Q: The target is a GerMN domain-containing protein from Caudoviricetes: MIKLENTIKVFVPVTNNDGVKVDLNPEIKAALTVIGGATTYSARGNWVDDNKLYTDNINVIQFNTMDFNKDTTRVISDLVHSIFIKAEQLAVSVEINGVLYILESTEDIKELF
The starting antibody Fv, numbered sequentially along each chain, is: VH: DVQLKQSGPGLVQPSQSLSITCTVSGFKNPTLGPHWVRQSPGKGLEWLGVIRKRSITYYNAAFISRLTISKDNSKSQVFFKMNSLQANDTGIYYCGRELGASTIVYWGQGTSVTVSS VL: DIQMTQTTSSLSASLGDRVTISCRASQDIYKSLNWYQQKPDGTVKLLIYYKFFQASGVPSRFSGSGSGTDYSLTISNLEQEDIATYFCQQGQSRPLTFGGGTKLEIK

A: All the structures and binding changes here are computed predictions, not experimental observations.

Q: Heavy-chain K28, in CDR-H1, grazes the target's N17. Say whether K28T hurts or helps binding.

A: It hurts, by prediction. The complex has no reliable pose with threonine, and so faint an original contact does little to explain why. The starting design remains the template.

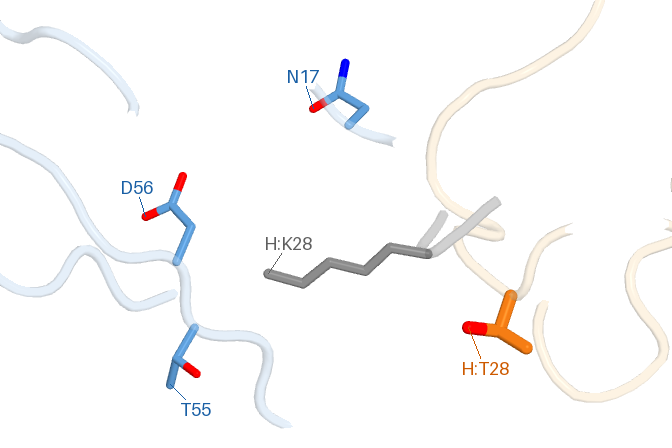
Heavy-chain K28T near target N17, T55 and D56, with the old side chain gray, the new one orange and target residues blue. Dashes in these pictures mark polar contacts in a single prediction; the text follows the consensus of the predictions, so the two can differ.

Q: Heavy-chain S55, in CDR-H2, just brushes the target's D49. How would you describe the impact of S55G?

A: Negative, most likely. The predicted pose becomes uncertain, and the mutation is dropped. Glycine may loosen the loop, though the contacts offer no clear cause.

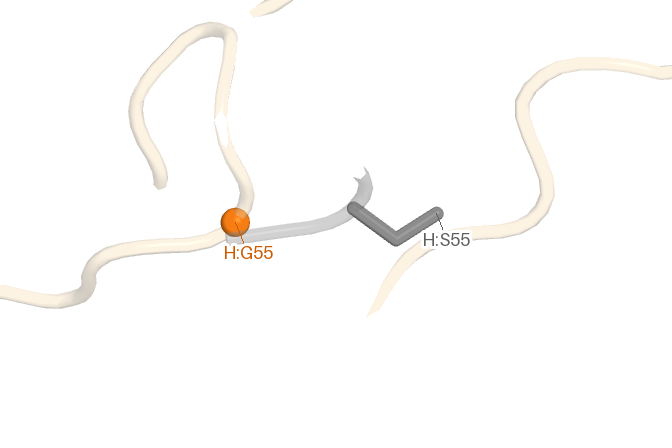
Heavy-chain S55G, with no target residue close enough to be drawn.

Q: Light-chain F53, in CDR-L2, rests on the target's I85, and light-chain Q92, in CDR-L3, on its E107. Do F53Y and Q92F together leave affinity intact?

A: No, predicted affinity actually increases, and greatly. Light-chain Y53 keeps the I85 contact, while F92 lies against the target's helical T106, E107 and K110 and forms a backbone-to-backbone hydrogen bond with E107. Light-chain S93 also gains a hydrogen bond to E107, and heavy-chain K28 meets the target's D18. A broad ring plausibly covers the nonpolar parts of those helix side chains well, but neither mutation is tested alone. Both enter the template.

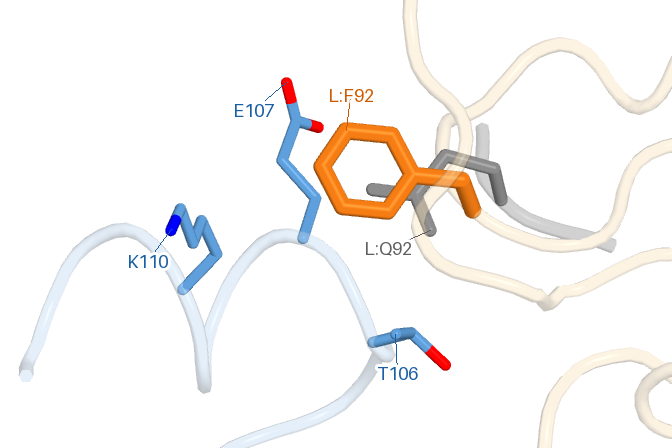
Light-chain Q92F with target T106, E107 and K110.

Q: Heavy-chain L99, in CDR-H3, leans on the target's E88. Does L99Q hurt or help?

A: Neither, in the prediction. Glutamine leans on E88 too, although heavy-chain K28 loses touch with the target's D18. The spot seems to accept a polar, uncharged side chain of similar size. With no gain, the template keeps leucine.

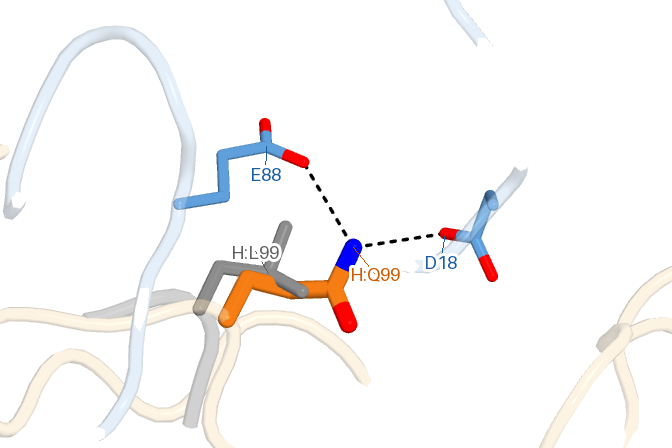
Heavy-chain L99Q with target D18 and E88.

Q: Next door, heavy-chain G100 lightly touches the target's F84, E88, Q89 and L90. What is the impact of G100D?

A: Strongly negative, most likely, with no dependable pose predicted. There may be little room for a side chain here, and aspartate would also bring negative charge near E88. Glycine stays.

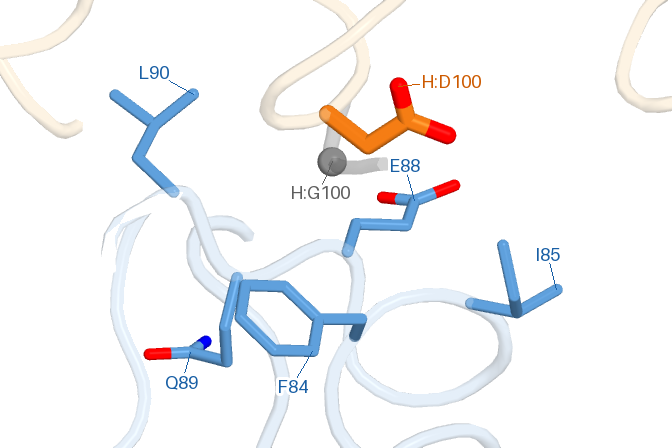
Heavy-chain G100D with target F84, I85, E88, Q89 and L90.

Q: Heavy-chain G33, in CDR-H1, has no lasting target contact. Does affinity survive G33V combined with G100N, at the glycine beside the target's F84 and L90?

A: No, predicted affinity drops steeply, and the pose is uncertain. Asparagine is uncharged, so this fits crowding at heavy-chain position 100, but G33V could do harm of its own. Neither is kept.

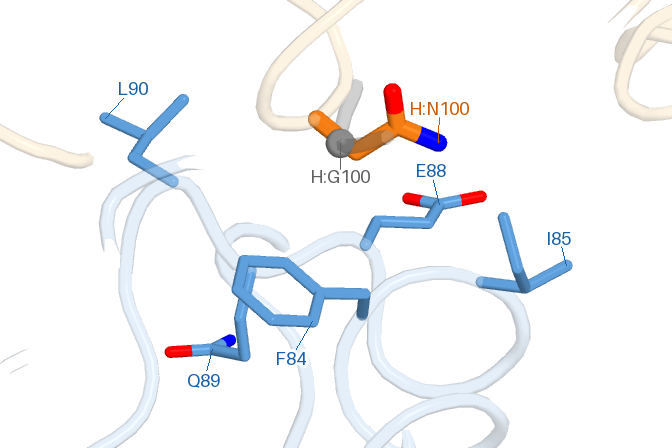
Heavy-chain G100N with target F84, I85, E88, Q89 and L90.

Q: Heavy-chain R52, in CDR-H2, sits against the target's L90. Say whether R52I hurts or helps.

A: It is predicted to hurt badly, so arginine stays. Isoleucine still meets L90, but other contacts shift. Heavy-chain K28, N29 and S55 gain hydrogen bonds to the target's D18, N17 and D49, respectively. Meanwhile, heavy-chain R54 loses its backbone hydrogen bond to D49, and heavy-chain N73 comes away from the target's D50. Arginine may help seat the loop in a way the new bonds cannot replace.

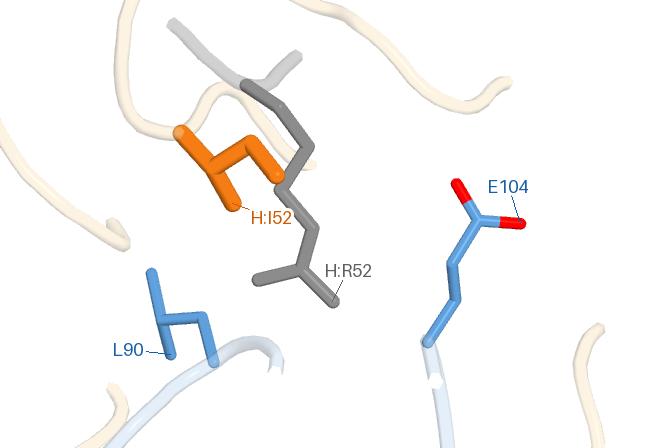
Heavy-chain R52I with target L90 and E104.

Q: Heavy-chain R97, in CDR-H3, makes no consistent target contact, while light-chain F92 covers the target's T106, E107 and K110. How would you describe R97K with F92L?

A: Very negative, by prediction, and both are discarded. Heavy-chain K97 still has no steady contact, and light-chain L92 retains only E107, without the backbone bond. Light-chain S93 loses its bond to E107, light-chain Y49 leaves the target's I85, and heavy-chain K28 leaves its D18, although heavy-chain R52 gains a bond to the target's L90 backbone. The shrunken patch suggests the ring matters, but R97K may contribute.

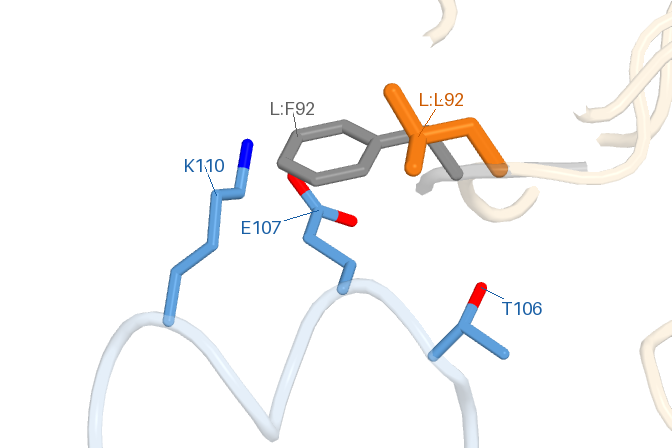
Light-chain F92L with target T106, E107 and K110.

Q: Heavy-chain K53, in CDR-H2, lies against the target's W47. Does K53L leave affinity intact?

A: No, computed affinity falls sharply, and lysine is retained. Leucine contacts the target's D49 instead of W47. Lysine's long, positively tipped chain probably suits a tryptophan ring with an acid nearby better than a shorter, purely hydrophobic one does.

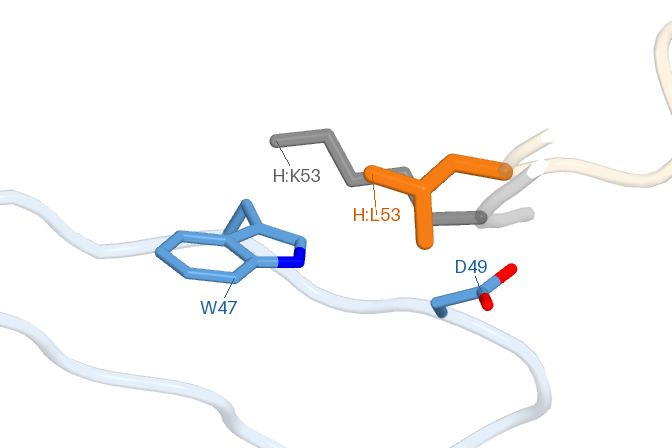
Heavy-chain K53L with target W47 and D49.

Q: Heavy-chain R52 and L99 touch the target's L90 and E88, respectively. Does pairing R52H with L99Q hurt or help?

A: It hurts a great deal in the prediction, and no convincing pose emerges. Since L99Q alone is about neutral, histidine is the likelier cause, perhaps because it lacks arginine's reach. The template is unchanged.

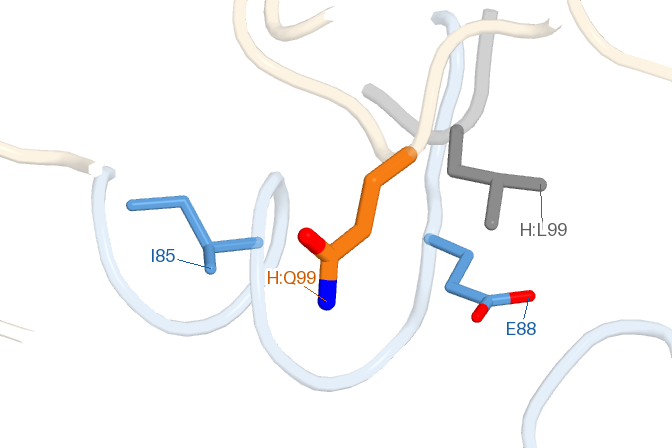
Heavy-chain L99Q with target I85 and E88.

Q: Heavy-chain T31, in CDR-H1, contacts the target's D49 and Y54, and heavy-chain L99 its E88. What impact do T31N and L99D have together?

A: A large negative one, most likely, with the predicted pose in doubt. Aspartate could repel E88 where neutral glutamine is tolerated, but T31N might also disturb the contact with the target's strands. Neither goes forward.

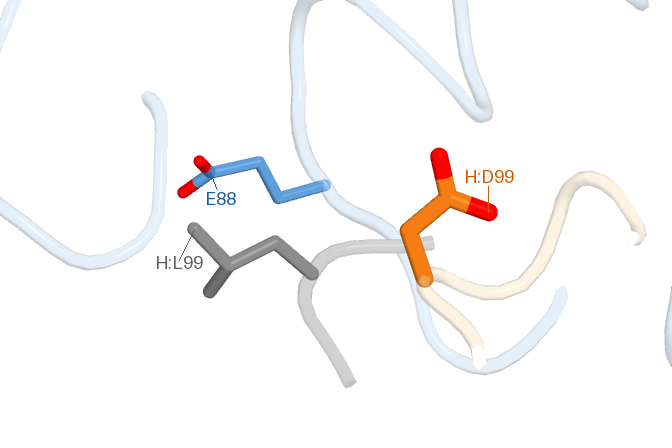
Heavy-chain L99D with target E88.

Q: Take heavy-chain K53, on the target's W47, and heavy-chain G100, skimming its F84 and L90. Is affinity intact with K53L plus G100F?

A: No, it is predicted to drop heavily, with no trustworthy pose, and the pair is rejected. K53L is already costly alone, so this says little about phenylalanine, though a ring would be hard to fit into a tight space.

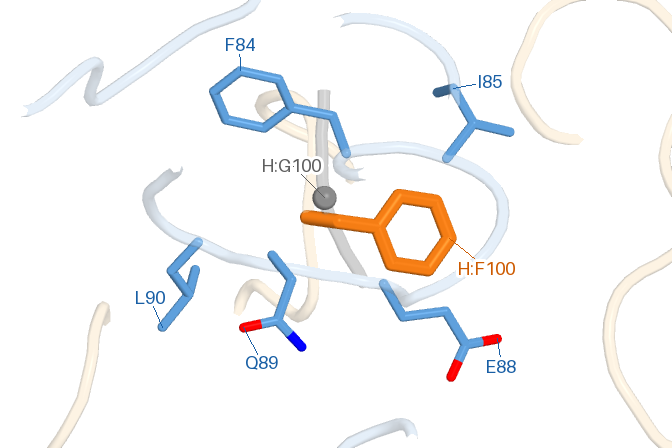
Heavy-chain G100F with target F84, I85, E88, Q89 and L90.

Q: Heavy-chain E98, in CDR-H3, presses against the target's L90. Say whether E98V hurts or helps.

A: It hurts severely, according to the prediction, and leaves the pose unresolved. A hydrophobic neighbor does not guarantee that valine fits: glutamate may supply needed length or support the loop's shape. The template keeps it.

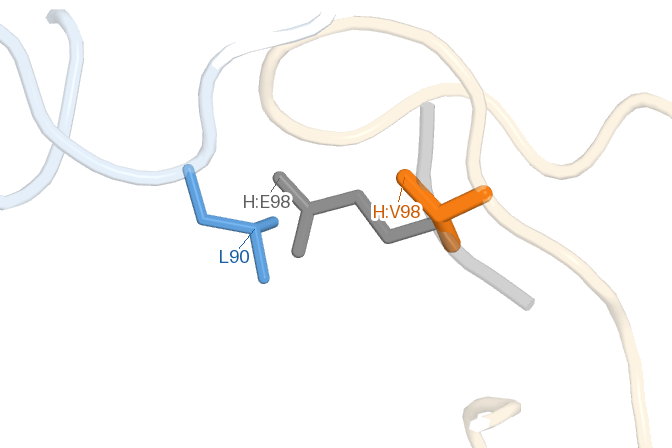
Heavy-chain E98V with target L90.

Q: Heavy-chain L32, in CDR-H1, touches the target's N17 and L90, and heavy-chain G100 also borders L90. How would you describe L32S with G100T?

A: Strongly negative, most likely; the candidate has no dependable predicted pose and is set aside. Serine would remove hydrophobic cover from L90, while threonine would add bulk close by. Their effects cannot be separated.

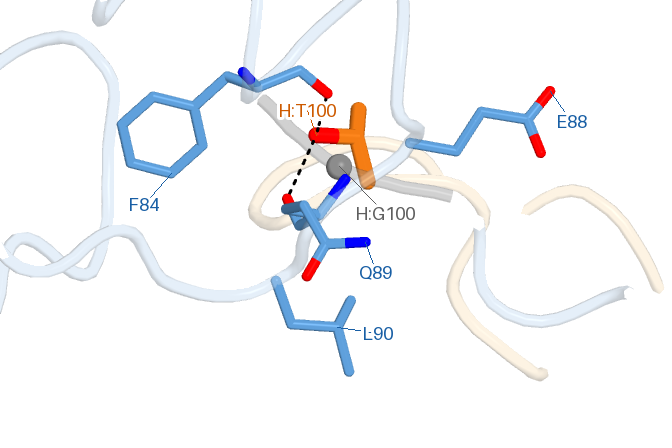
Heavy-chain G100T with target F84, E88, Q89 and L90.

Q: Heavy-chain R54, in CDR-H2, hydrogen-bonds through its backbone to the target's D49. Light-chain G91, in CDR-L3, grazes the target's T106. Do R54N and G91V preserve affinity?

A: No, predicted affinity drops a long way, and the pose is unreliable. Asparagine could still make a backbone bond, but it removes positive charge near an acidic patch, and valine may crowd T106. Either could be responsible, and neither is kept.

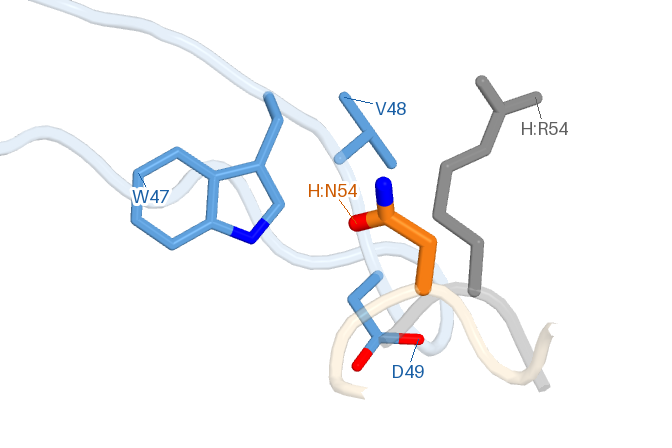
Heavy-chain R54N, laid onto the earlier design's pose, with target W47, V48 and D49.

Q: Return to heavy-chain R52, on the target's L90, and heavy-chain L99, on its E88. Does R52K with L99Q hurt or help?

A: It hurts greatly, by prediction, so the template stands. Heavy-chain K52 trades L90 for a hydrogen bond to the target's E104 backbone. Heavy-chain Q99 both touches and hydrogen-bonds to E88, and the light-chain G91 backbone bonds to the target's T106. These gains do not explain the loss. With L99Q neutral alone, the inference is that positive charge is not enough to replace arginine.

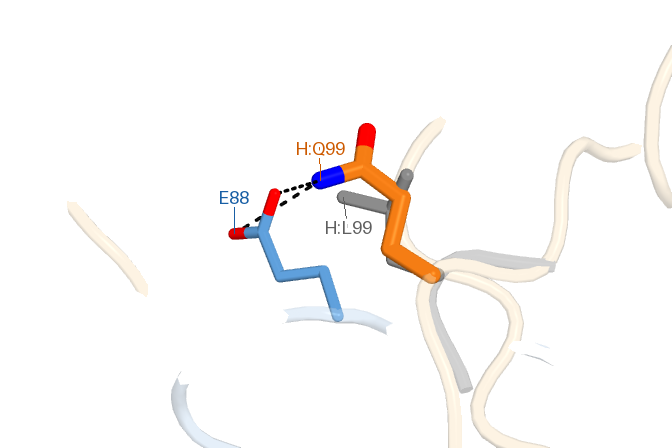
Heavy-chain L99Q with target E88.

Q: Heavy-chain F27, in CDR-H1, brushes the target's D18. Light-chain Y50, in CDR-L2, hydrogen-bonds to the target's H81 and rests on H81 and I85. What is the impact of F27Y with Y50R?

A: Very negative, most likely, with no settled pose predicted. Arginine would give up a ring that offers this helix both packing and a hydrogen bond, though F27Y cannot be cleared. Both are dropped.

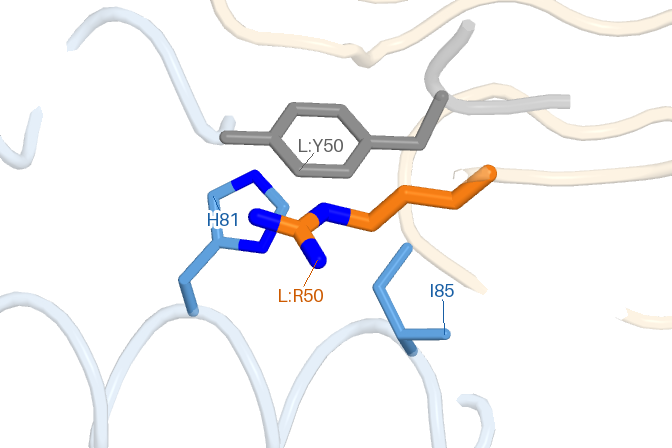
Light-chain Y50R with target H81 and I85.

Q: Heavy-chain A101, in CDR-H3, touches the target's I85. Does A101L leave affinity intact?

A: No, predicted affinity actually increases. Leucine keeps I85 and also reaches the target's F84 and S105, probably filling a largely hydrophobic space that alanine leaves open. This candidate becomes the template.

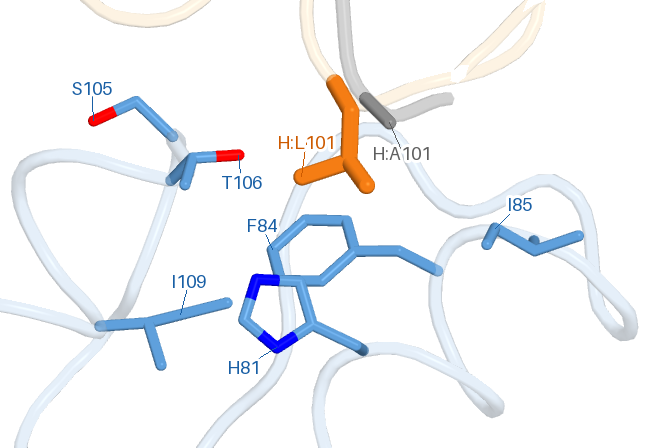
Heavy-chain A101L with target H81, F84, I85, S105, T106 and I109.

Q: Which design is best overall?

A: The one carrying light-chain F53Y and Q92F and heavy-chain A101L. It is predicted to bind far better than the start, with a confidently modelled interface: VH: DVQLKQSGPGLVQPSQSLSITCTVSGFKNPTLGPHWVRQSPGKGLEWLGVIRKRSITYYNAAFISRLTISKDNSKSQVFFKMNSLQANDTGIYYCGRELGLSTIVYWGQGTSVTVSS VL: DIQMTQTTSSLSASLGDRVTISCRASQDIYKSLNWYQQKPDGTVKLLIYYKFYQASGVPSRFSGSGSGTDYSLTISNLEQEDIATYFCQQGFSRPLTFGGGTKLEIK

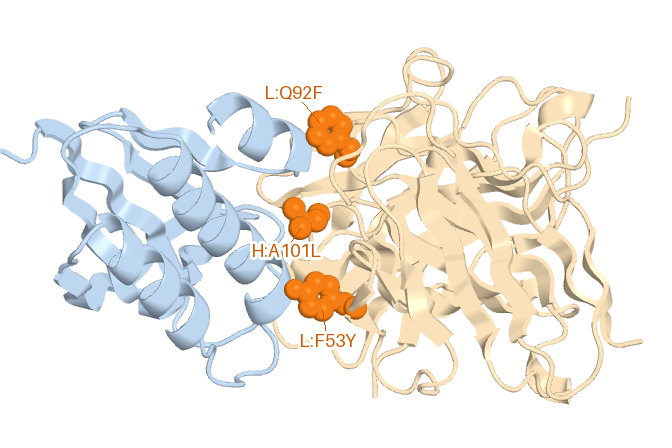
The final complex, with the target pale blue, the binder pale orange and side chains that differ from the start as orange spheres.

Q: What does this target want from a binder?

A: The predictions favor hydrophobic and aromatic cover on its helices. Heavy-chain L101 fits against the target's F84 and I85, light-chain Y50 and Y53 lie on I85, and Y50 also bonds to the target's H81. Light-chain F92 spans the target's T106, E107 and K110, with light-chain Y30 also on K110. The case for F92 and Y53 rests on paired mutations.

Around the target's E88 and L90, they favor heavy-chain L32 and E98, leucine or glutamine at heavy-chain 99, and glycine at 100. The target's W47, D49 and D50 suit long basic residues and hydrogen-bond partners: heavy-chain K53 lies on W47, the R54 backbone bonds to D49, and framework K71 and N73 engage both acids. Heavy-chain Y58 adds a hydrogen bond to the target's E104.

The predictions argue against replacing heavy-chain R52, even with lysine, against short hydrophobic substitutes for heavy-chain K53 or E98, and against trimming heavy-chain K28 or S55. They also discourage acids near the target's E88 and any side chain tried at heavy-chain 100, though only G100D is tested alone. Extra hydrogen bonds do not ensure better predicted binding; added bulk is favored where there appears to be room, as at heavy-chain 101.